Researcher: The target is a bacterial BrnT family toxin, with this sequence: MSAFEYDEAKSQANLEKHGISFSDAQAIWADPDALEVQARSEDEPRFLVIGMIGQKHWSAVVTYRGTITRLISVRRSRKSEVYLYES

The starting binder is this nanobody, numbered sequentially along its chain: QVQLVESGGGLVQAGGSLRLSCTASGRTSGIKVMAWFRQAPGKEREFLATVLWSSGVTYYMDSVKGRFTISRDKGKNTVYLQMDSLKPEDTAVYYCTASLTRLIGEGYWGQGTQVTVSS

Computed backbone of the complex, before any changes:
Amino acid sequence: MSAFEYDEAKSQANLEKHGISFSDAQAIWADPDALEVQARSEDEPRFLVIGMIGQKHWSAVVTYRGTITRLISVRRSRKSEVYLYES
Amino acid sequence: QVQLVESGGGLVQAGGSLRLSCTASGRTSGIKVMAWFRQAPGKEREFLATVLWSSGVTYYMDSVKGRFTISRDKGKNTVYLQMDSLKPEDTAVYYCTASLTRLIGEGYWGQGTQVTVSS
């Protein structure tokens, strides 16, 4: 997974709201133990990728456009997501 | 490198139950997750449930939670889907998947098994 895309304005909003830009969030995919599950969506399938950057767990909502991963949102992982990741 | 064979599909009346099996063969030692998907006619494939291979921990989509149970038998390299309280809208081809990472969309896919639920 080497190609990402995202809306720059949404990346800046994510940085302000959640403390991480979509550029920096790509480091989730450097975690060899990153865990992917599907998230509920009304139209295009969305996926939740849970991974660590340093000592923190982050959860990214993504969709796929061919081989390109589109970042939708990224936040600190919720307790249930950390539990699943550590299992 | 990994082959997946599903079985257990068939015709069943609404309210009934079925148990699907999927056995992995080939280079299976690195499997980290197995999962079930389904695809109804004219619809996109829908993720249903996954099991983390080592721990046995499970995750379910809300649409099937409480009615479907995923489980595994590591000794047989087999994942199961117990489907209870079946509804006509559960009619679909059911697919098993296995992945060598914890990224469930990148793995191997079985050929699918048909489940038909009549009213």

Modeller: None of these binders has been made or tested; every structure and effect on binding is a prediction.

Researcher: The first step swaps the binder's leucine 52 to methionine, in CDR2. What happens?

Modeller: Predicted affinity is lower. Leu52 rests against the target's Ser87, whereas the more flexible methionine lies against target Leu35. The binder's Phe47 gains a hydrogen bond to the backbone of target Gln38, but that apparently does not compensate. The starting design remains the current lead.

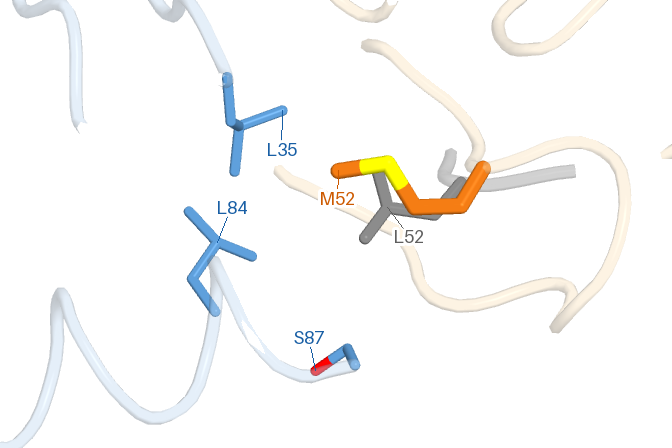
Leucine 52 to methionine near target Leu35, Leu84 and Ser87, with the old side chain gray, the new one orange and target residues blue. Here and below, any dashes link polar atoms that lie close in one sampled model; only those that persist from model to model count as bonds in the text.

Researcher: What about tyrosine 59 to leucine in CDR2, with arginine 102 to aspartate and isoleucine 104 to tyrosine in CDR3?

Modeller: That is a large predicted loss, with no reliable pose. In the current lead, Tyr59 touches target Val37 and Leu84 and hydrogen-bonds to the Gln38 backbone. Arg102 hydrogen-bonds to the backbones of target Asp33 and Tyr85, and Ile104 sits against Glu36 and Val37. Aspartate could suit that acidic stretch badly, but the three effects cannot be separated.

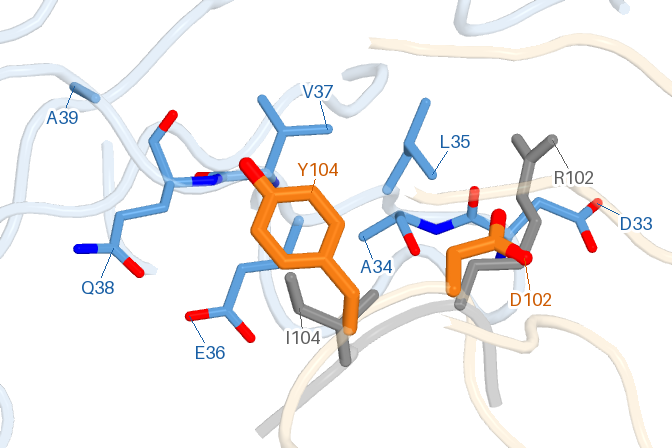
Arginine 102 to aspartate and isoleucine 104 to tyrosine, overlaid on the earlier pose along target Asp33 to Ala39.

Researcher: And leucine 52 to threonine, arginine 102 to proline and leucine 103 to glycine?

Modeller: This variant is much less likely to bind, by the model, which cannot place it confidently. Arg102 also pairs its backbone with that of target Glu36, which proline, lacking an amide hydrogen, might disrupt. Glycine removes the side chain covering target Ala34 and Glu36, and threonine has less reach toward Ser87.

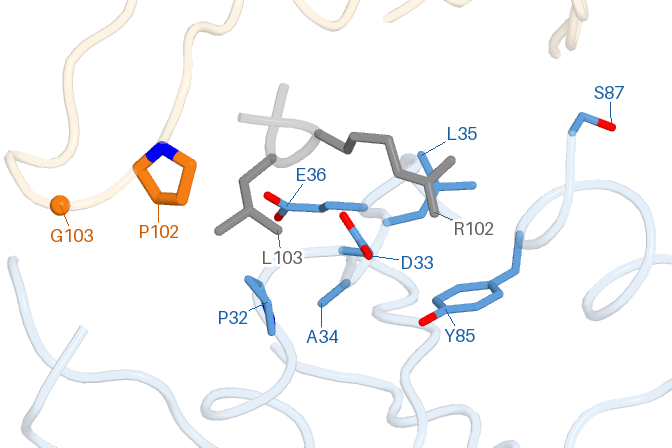
Arginine 102 to proline and leucine 103 to glycine, overlaid on the earlier pose near target Asp33, Glu36 and Tyr85.

Researcher: How do leucine 52 to tyrosine, tyrosine 59 to phenylalanine and leucine 103 to proline fare?

Modeller: They give a far poorer predicted binder, again without a dependable pose. Phenylalanine lacks the hydroxyl that bonds to target Gln38, proline could distort CDR3, and a ring at 52 might crowd Ser87. Any of these could be responsible.

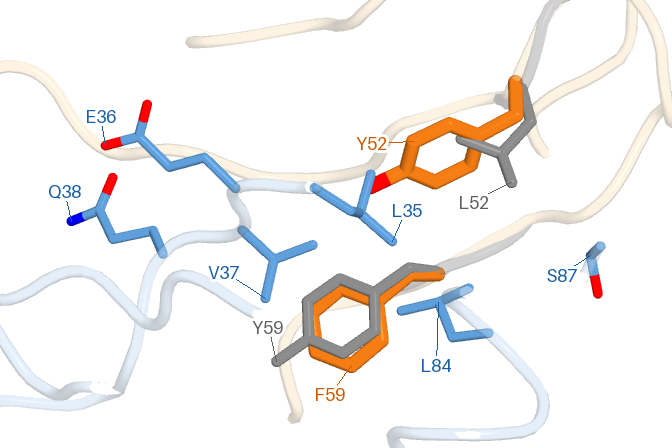
Leucine 52 to tyrosine and tyrosine 59 to phenylalanine, overlaid on the earlier pose near target Gln38, Leu84 and Ser87.

Researcher: What does leucine 103 to tyrosine do alone?

Modeller: Predicted affinity is higher, and this becomes the current lead. Tyrosine keeps leucine's contacts with target Ala34 and Glu36, reaches Trp29 and Val49, and hydrogen-bonds to Trp29. A long aromatic side chain with a polar tip seems to fill this largely hydrophobic patch better.

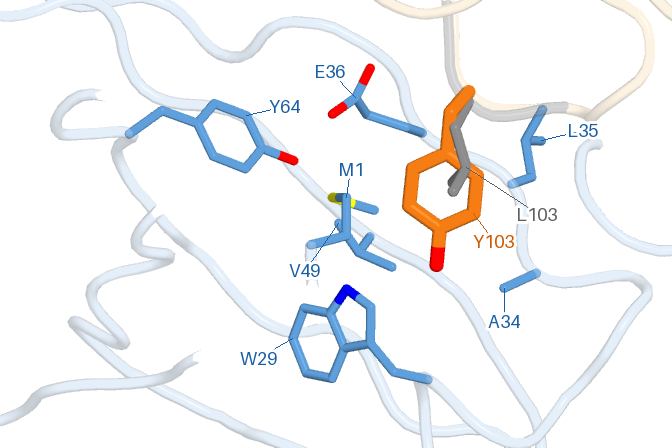
Leucine 103 to tyrosine among target Trp29, Ala34, Glu36 and Val49.

Researcher: Then serine 55 to glycine, in CDR2?

Modeller: The swap is predicted to be deleterious. In the current lead, Ser55 touches the target's terminal Ser87, while glycine makes no lasting contact. Losing that touch, or loosening the loop, may account for it.

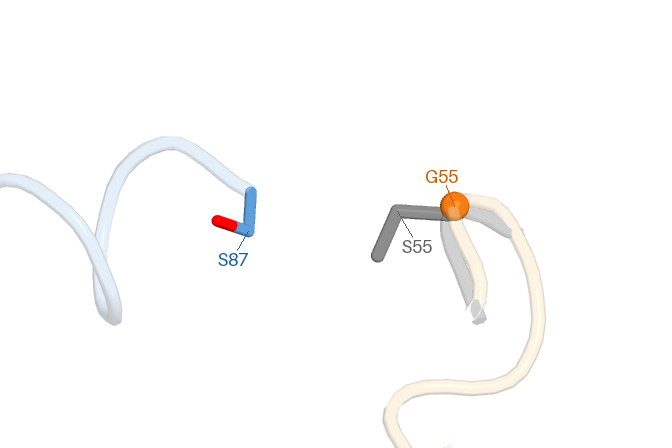
Serine 55 to glycine beside target Ser87.

Researcher: Suppose we combine glycine 30 to serine in CDR1, valine 57 to phenylalanine in CDR2 and tyrosine 103 to leucine.

Modeller: Predicted affinity falls sharply, and no trustworthy pose emerges. Leucine presumably gives up the reach to target Trp29 and Val49. Yet the starting design docks with Leu103, so the other swaps probably contribute: Val57 lies against target Ser87, while Gly30, with no stable contact, might affect loop shape.

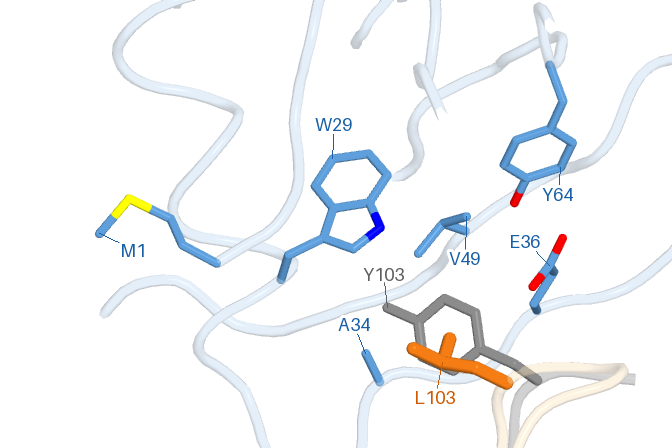
Tyrosine 103 to leucine near target Trp29, Ala34 and Val49.

Researcher: How about valine 33 to threonine in CDR1, valine 57 to isoleucine and tyrosine 103 to isoleucine?

Modeller: Together they are predicted to be strongly deleterious, leaving the pose uncertain. Isoleucine at 103 has neither a ring nor a hydroxyl to offer target Trp29. The swap at 57 adds bulk beside Ser87, and Val33 has no regular target contact, so their shares are unclear.

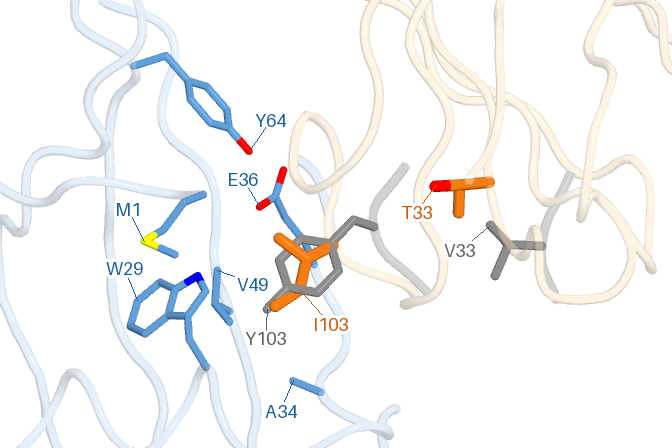
Tyrosine 103 to isoleucine and valine 33 to threonine, with target Trp29, Ala34 and Val49.

Researcher: What is the effect of tyrosine 59 to isoleucine by itself?

Modeller: It brings a large predicted loss, and that one swap leaves no convincing pose. Isoleucine is hydrophobic but cannot replace the hydrogen bond to target Gln38, and it is probably too short to span Val37 and Leu84.

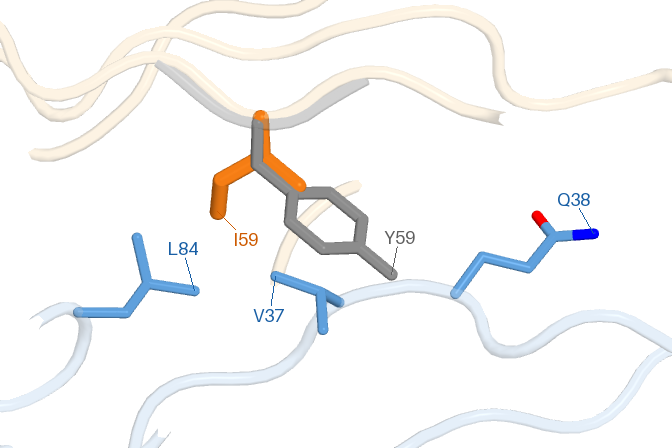
Tyrosine 59 to isoleucine, overlaid on the earlier pose beside target Val37, Gln38 and Leu84.

Researcher: And tyrosine 59 to phenylalanine, arginine 102 to alanine and tyrosine 103 to histidine?

Modeller: By the model, binding is far less likely, and the placement is unreliable. Position 59 loses its hydroxyl, alanine cannot make arginine's side-chain bonds to target Asp33 and Tyr85, and histidine offers Trp29 a smaller, more polar ring. No single swap can be blamed.

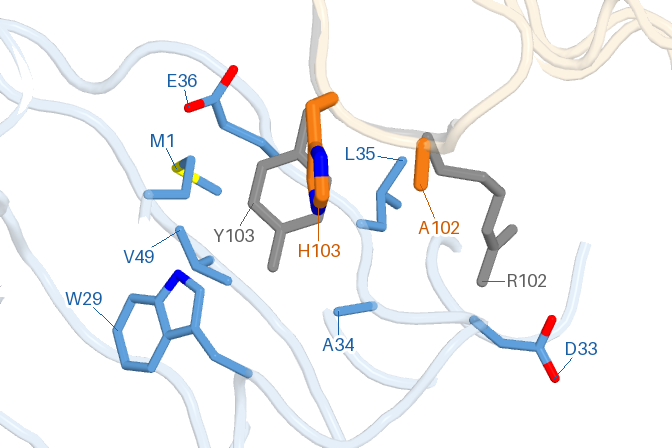
Arginine 102 to alanine and tyrosine 103 to histidine, overlaid on the earlier pose near target Trp29, Asp33 and Glu36.

Researcher: Take tyrosine 59 to asparagine, arginine 102 to tyrosine and, also in CDR3, glycine 105 to leucine.

Modeller: Predicted affinity is much lower, with no settled pose. Asparagine is probably too short to stand in for Tyr59, and tyrosine at 102 lacks arginine's charge and multiple hydrogen-bond donors. Gly105 only grazes target Glu36, and leucine's effect there cannot be read from this combination.

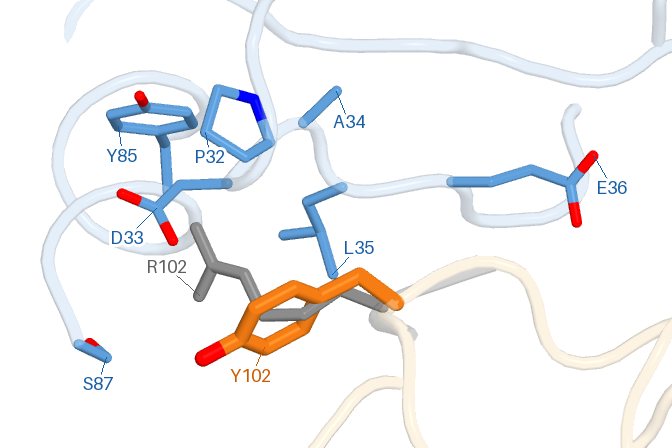
Arginine 102 to tyrosine, overlaid on the earlier pose near target Asp33, Leu35 and Tyr85.

Researcher: What about just tyrosine 59 to glycine?

Modeller: The result is a much poorer predicted binder that the model cannot dock confidently. Nothing remains to cover target Val37 and Leu84 or bond to Gln38. Together with the isoleucine swap, this suggests that Tyr59 is an anchor. The Tyr103 design is still the current lead.

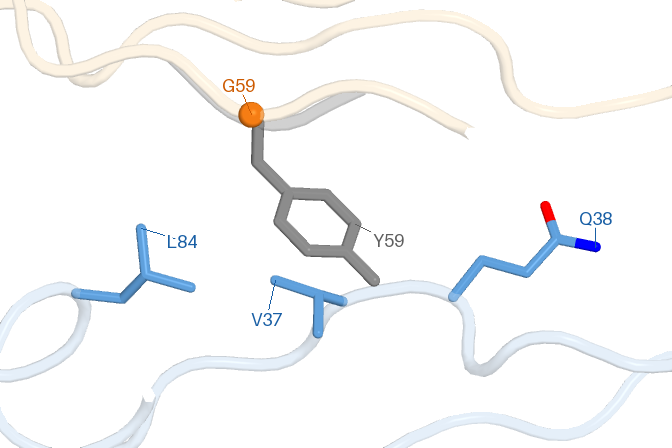
Tyrosine 59 to glycine near target Val37, Gln38 and Leu84.

Researcher: Now serine 54 to alanine in CDR2, serine 55 to glycine and glycine 105 to leucine?

Modeller: This is a large predicted gain, and all three swaps enter the current lead. Where glycine hardly met the target, Leu105 nestles against its Glu36, Phe47 and Tyr64, and the binder's backbone there hydrogen-bonds to Glu36. Position 54 makes no persistent contact either way, and 55 loses its touch on Ser87. Since Gly55 alone was a predicted loss, leucine covering those aromatic rings is the likeliest cause, though it is not isolated.

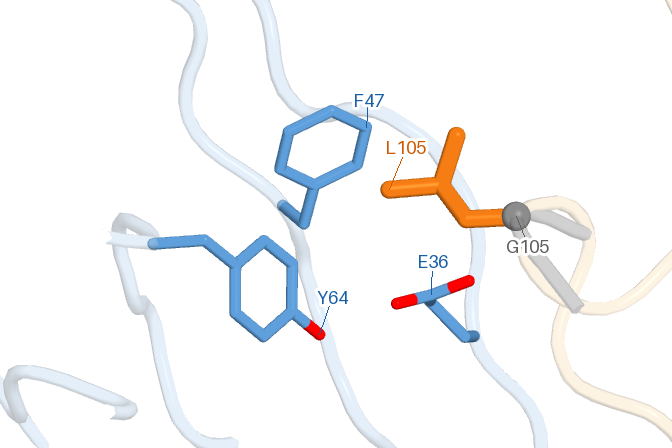
Glycine 105 to leucine beside target Glu36, Phe47 and Tyr64.

Researcher: From there, tyrosine 59 to glutamine, tyrosine 103 to phenylalanine and leucine 105 to tyrosine?

Modeller: Predicted affinity drops steeply. Gln59 keeps only target Val37, Phe103 no longer reaches Trp29, and Tyr105 keeps only target Phe47. The binder's Leu52 also leaves Leu84, Ile104 stops leaning on Glu36, and Arg102 loses a hydrogen bond that the current lead makes to the Ser87 backbone. The whole interface appears to loosen.

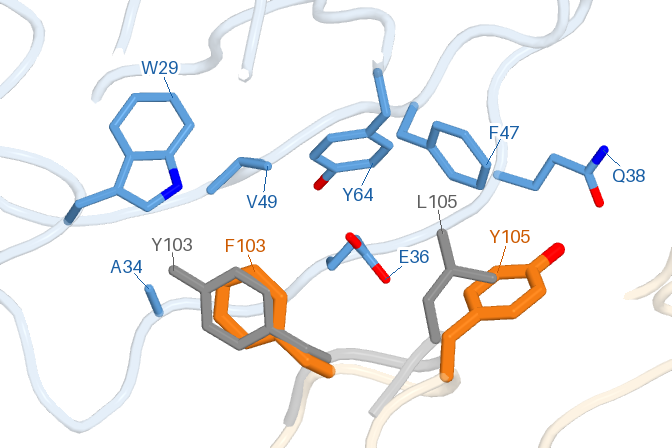
Tyrosine 103 to phenylalanine and leucine 105 to tyrosine near target Trp29, Glu36, Phe47 and Tyr64.

Researcher: What does threonine 58 to tyrosine do, in CDR2?

Modeller: It is predicted to be strongly deleterious. Thr58 just brushes target Leu84, the tyrosine finds no steady partner, and the binder's Arg102 loses its bond to target Ser87. These small changes do not explain so large an effect.

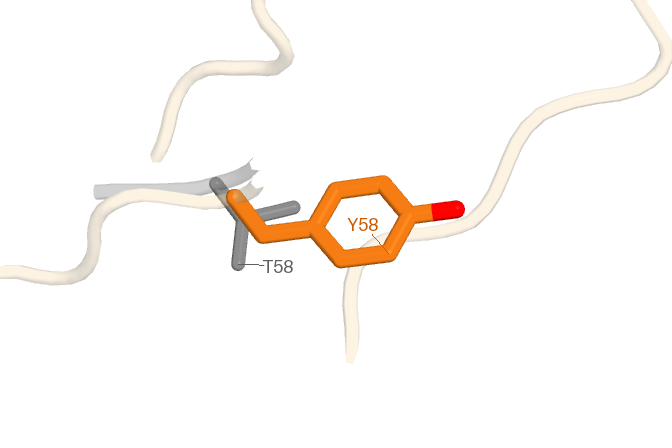
Threonine 58 to tyrosine, with no target residue close enough to draw.

Researcher: And isoleucine 31 to leucine and valine 33 to isoleucine in CDR1, with glutamate 106 to glutamine in CDR3?

Modeller: That makes a better predicted binder, which takes over as the current lead. None of these positions contacts the target consistently, before or after. However, the binder's Ile104 gains a backbone-to-backbone hydrogen bond with target Glu36 and contacts with target Gln38 and Phe47. The swaps may seat CDR3 better indirectly, but which one matters is unknown.

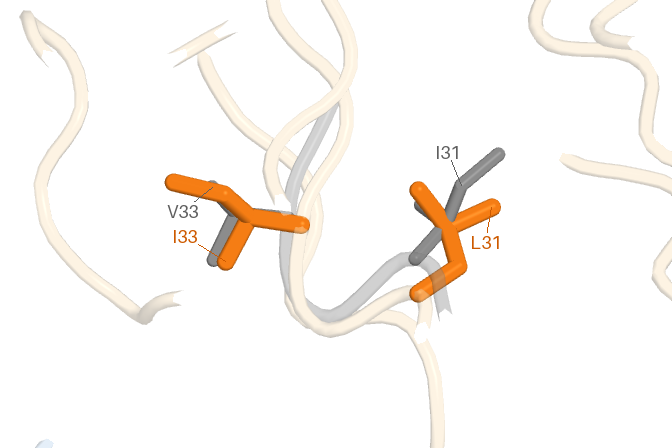
Isoleucine 31 to leucine and valine 33 to isoleucine, with no target residue close enough to draw.

Researcher: How about isoleucine 33 to valine, tyrosine 103 to isoleucine and leucine 105 to phenylalanine?

Modeller: The model makes this one much less likely to bind. Ile103 misses target Trp29 and Val49, while Phe105 trades target Glu36 and Phe47 for Thr67, keeping Tyr64. Position 33 still has no firm contact. Ile104 loses its backbone pairing, and Leu52 and Tyr59 both leave target Leu84. As with tyrosine, a ring at 105 may fit less well than leucine.

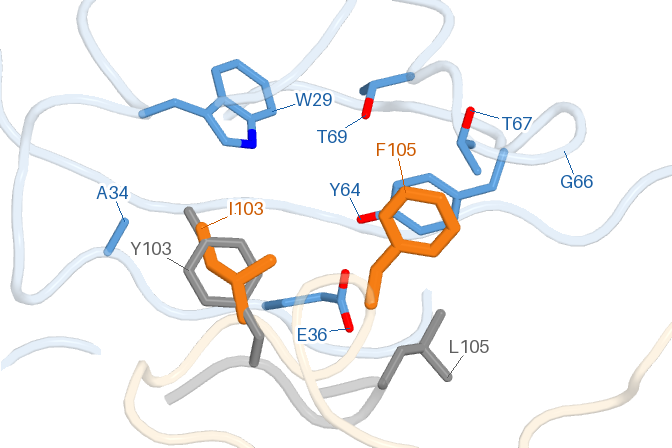
Leucine 105 to phenylalanine and tyrosine 103 to isoleucine near target Trp29, Glu36, Tyr64 and Thr67.

Researcher: And glycine 55 to serine, valine 57 to phenylalanine and tyrosine 103 to leucine?

Modeller: The predicted loss is large. Ser55 adds a hydrogen bond to the backbone of target Ser87, Phe57 adds Leu84 to valine's contacts with Tyr83 and Ser87, and the binder's Phe47 bonds to the Gln38 backbone. But Leu103 retains only Ala34, Tyr59 loses its bond to Gln38, Ile104 its pairing with Glu36, and Leu52 its contact with Leu84. Additions at the edge seem unable to offset a weakened center.

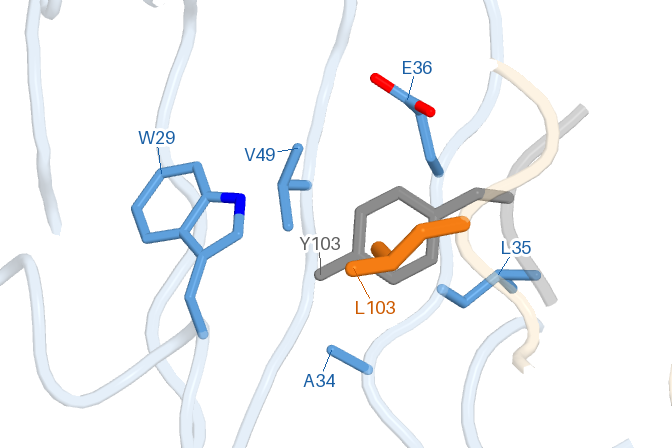
Tyrosine 103 to leucine near target Trp29, Ala34, Glu36 and Val49.

Researcher: Which design is best overall?

Modeller: The current lead, carrying Leu31, Ile33, Ala54, Gly55, Tyr103, Leu105 and Gln106. Its modelled interface is confident, and its predicted affinity is far higher than at the start. Its sequence is: QVQLVESGGGLVQAGGSLRLSCTASGRTSGLKIMAWFRQAPGKEREFLATVLWAGGVTYYMDSVKGRFTISRDKGKNTVYLQMDSLKPEDTAVYYCTASLTRYILQGYWGQGTQVTVSS

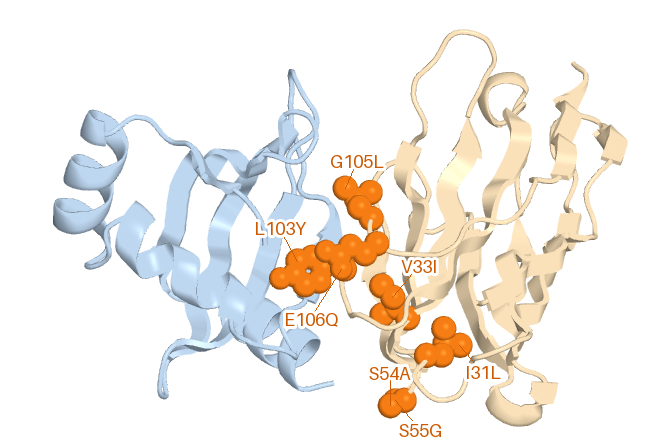
The whole final complex, target pale blue and binder pale orange, with side chains that differ from the start as orange spheres.

Researcher: So what does this target want from a binder?

Modeller: The predictions favor a CDR3 running along the target strand from Leu35 to Gln38, with the backbones of binder positions 102 and 104 paired to Glu36. They favor arginine at 102, donating hydrogen bonds to the backbones of target Asp33, Tyr85 and Ser87, and tyrosine at 103, reaching Trp29 and Val49. Branched hydrophobic side chains follow: Ile104 against target Val37 and Phe47, and Leu105 against target Phe47 and Tyr64.

In CDR2, they favor tyrosine at 59, bridging target Val37 and Leu84 while bonding to Gln38, with Leu52 and Val57 covering the target's C-terminal end. From the framework, the binder's Phe47 and Met61 meet target Gln38, and Asp62 forms a salt bridge with Arg40.

They argue against replacing Tyr59, or putting methionine at 52 or tyrosine at 58. Replacing Arg102, shrinking Tyr103 and placing a ring at 57, 104 or 105 also look unfavorable, although that evidence comes mostly from combined swaps.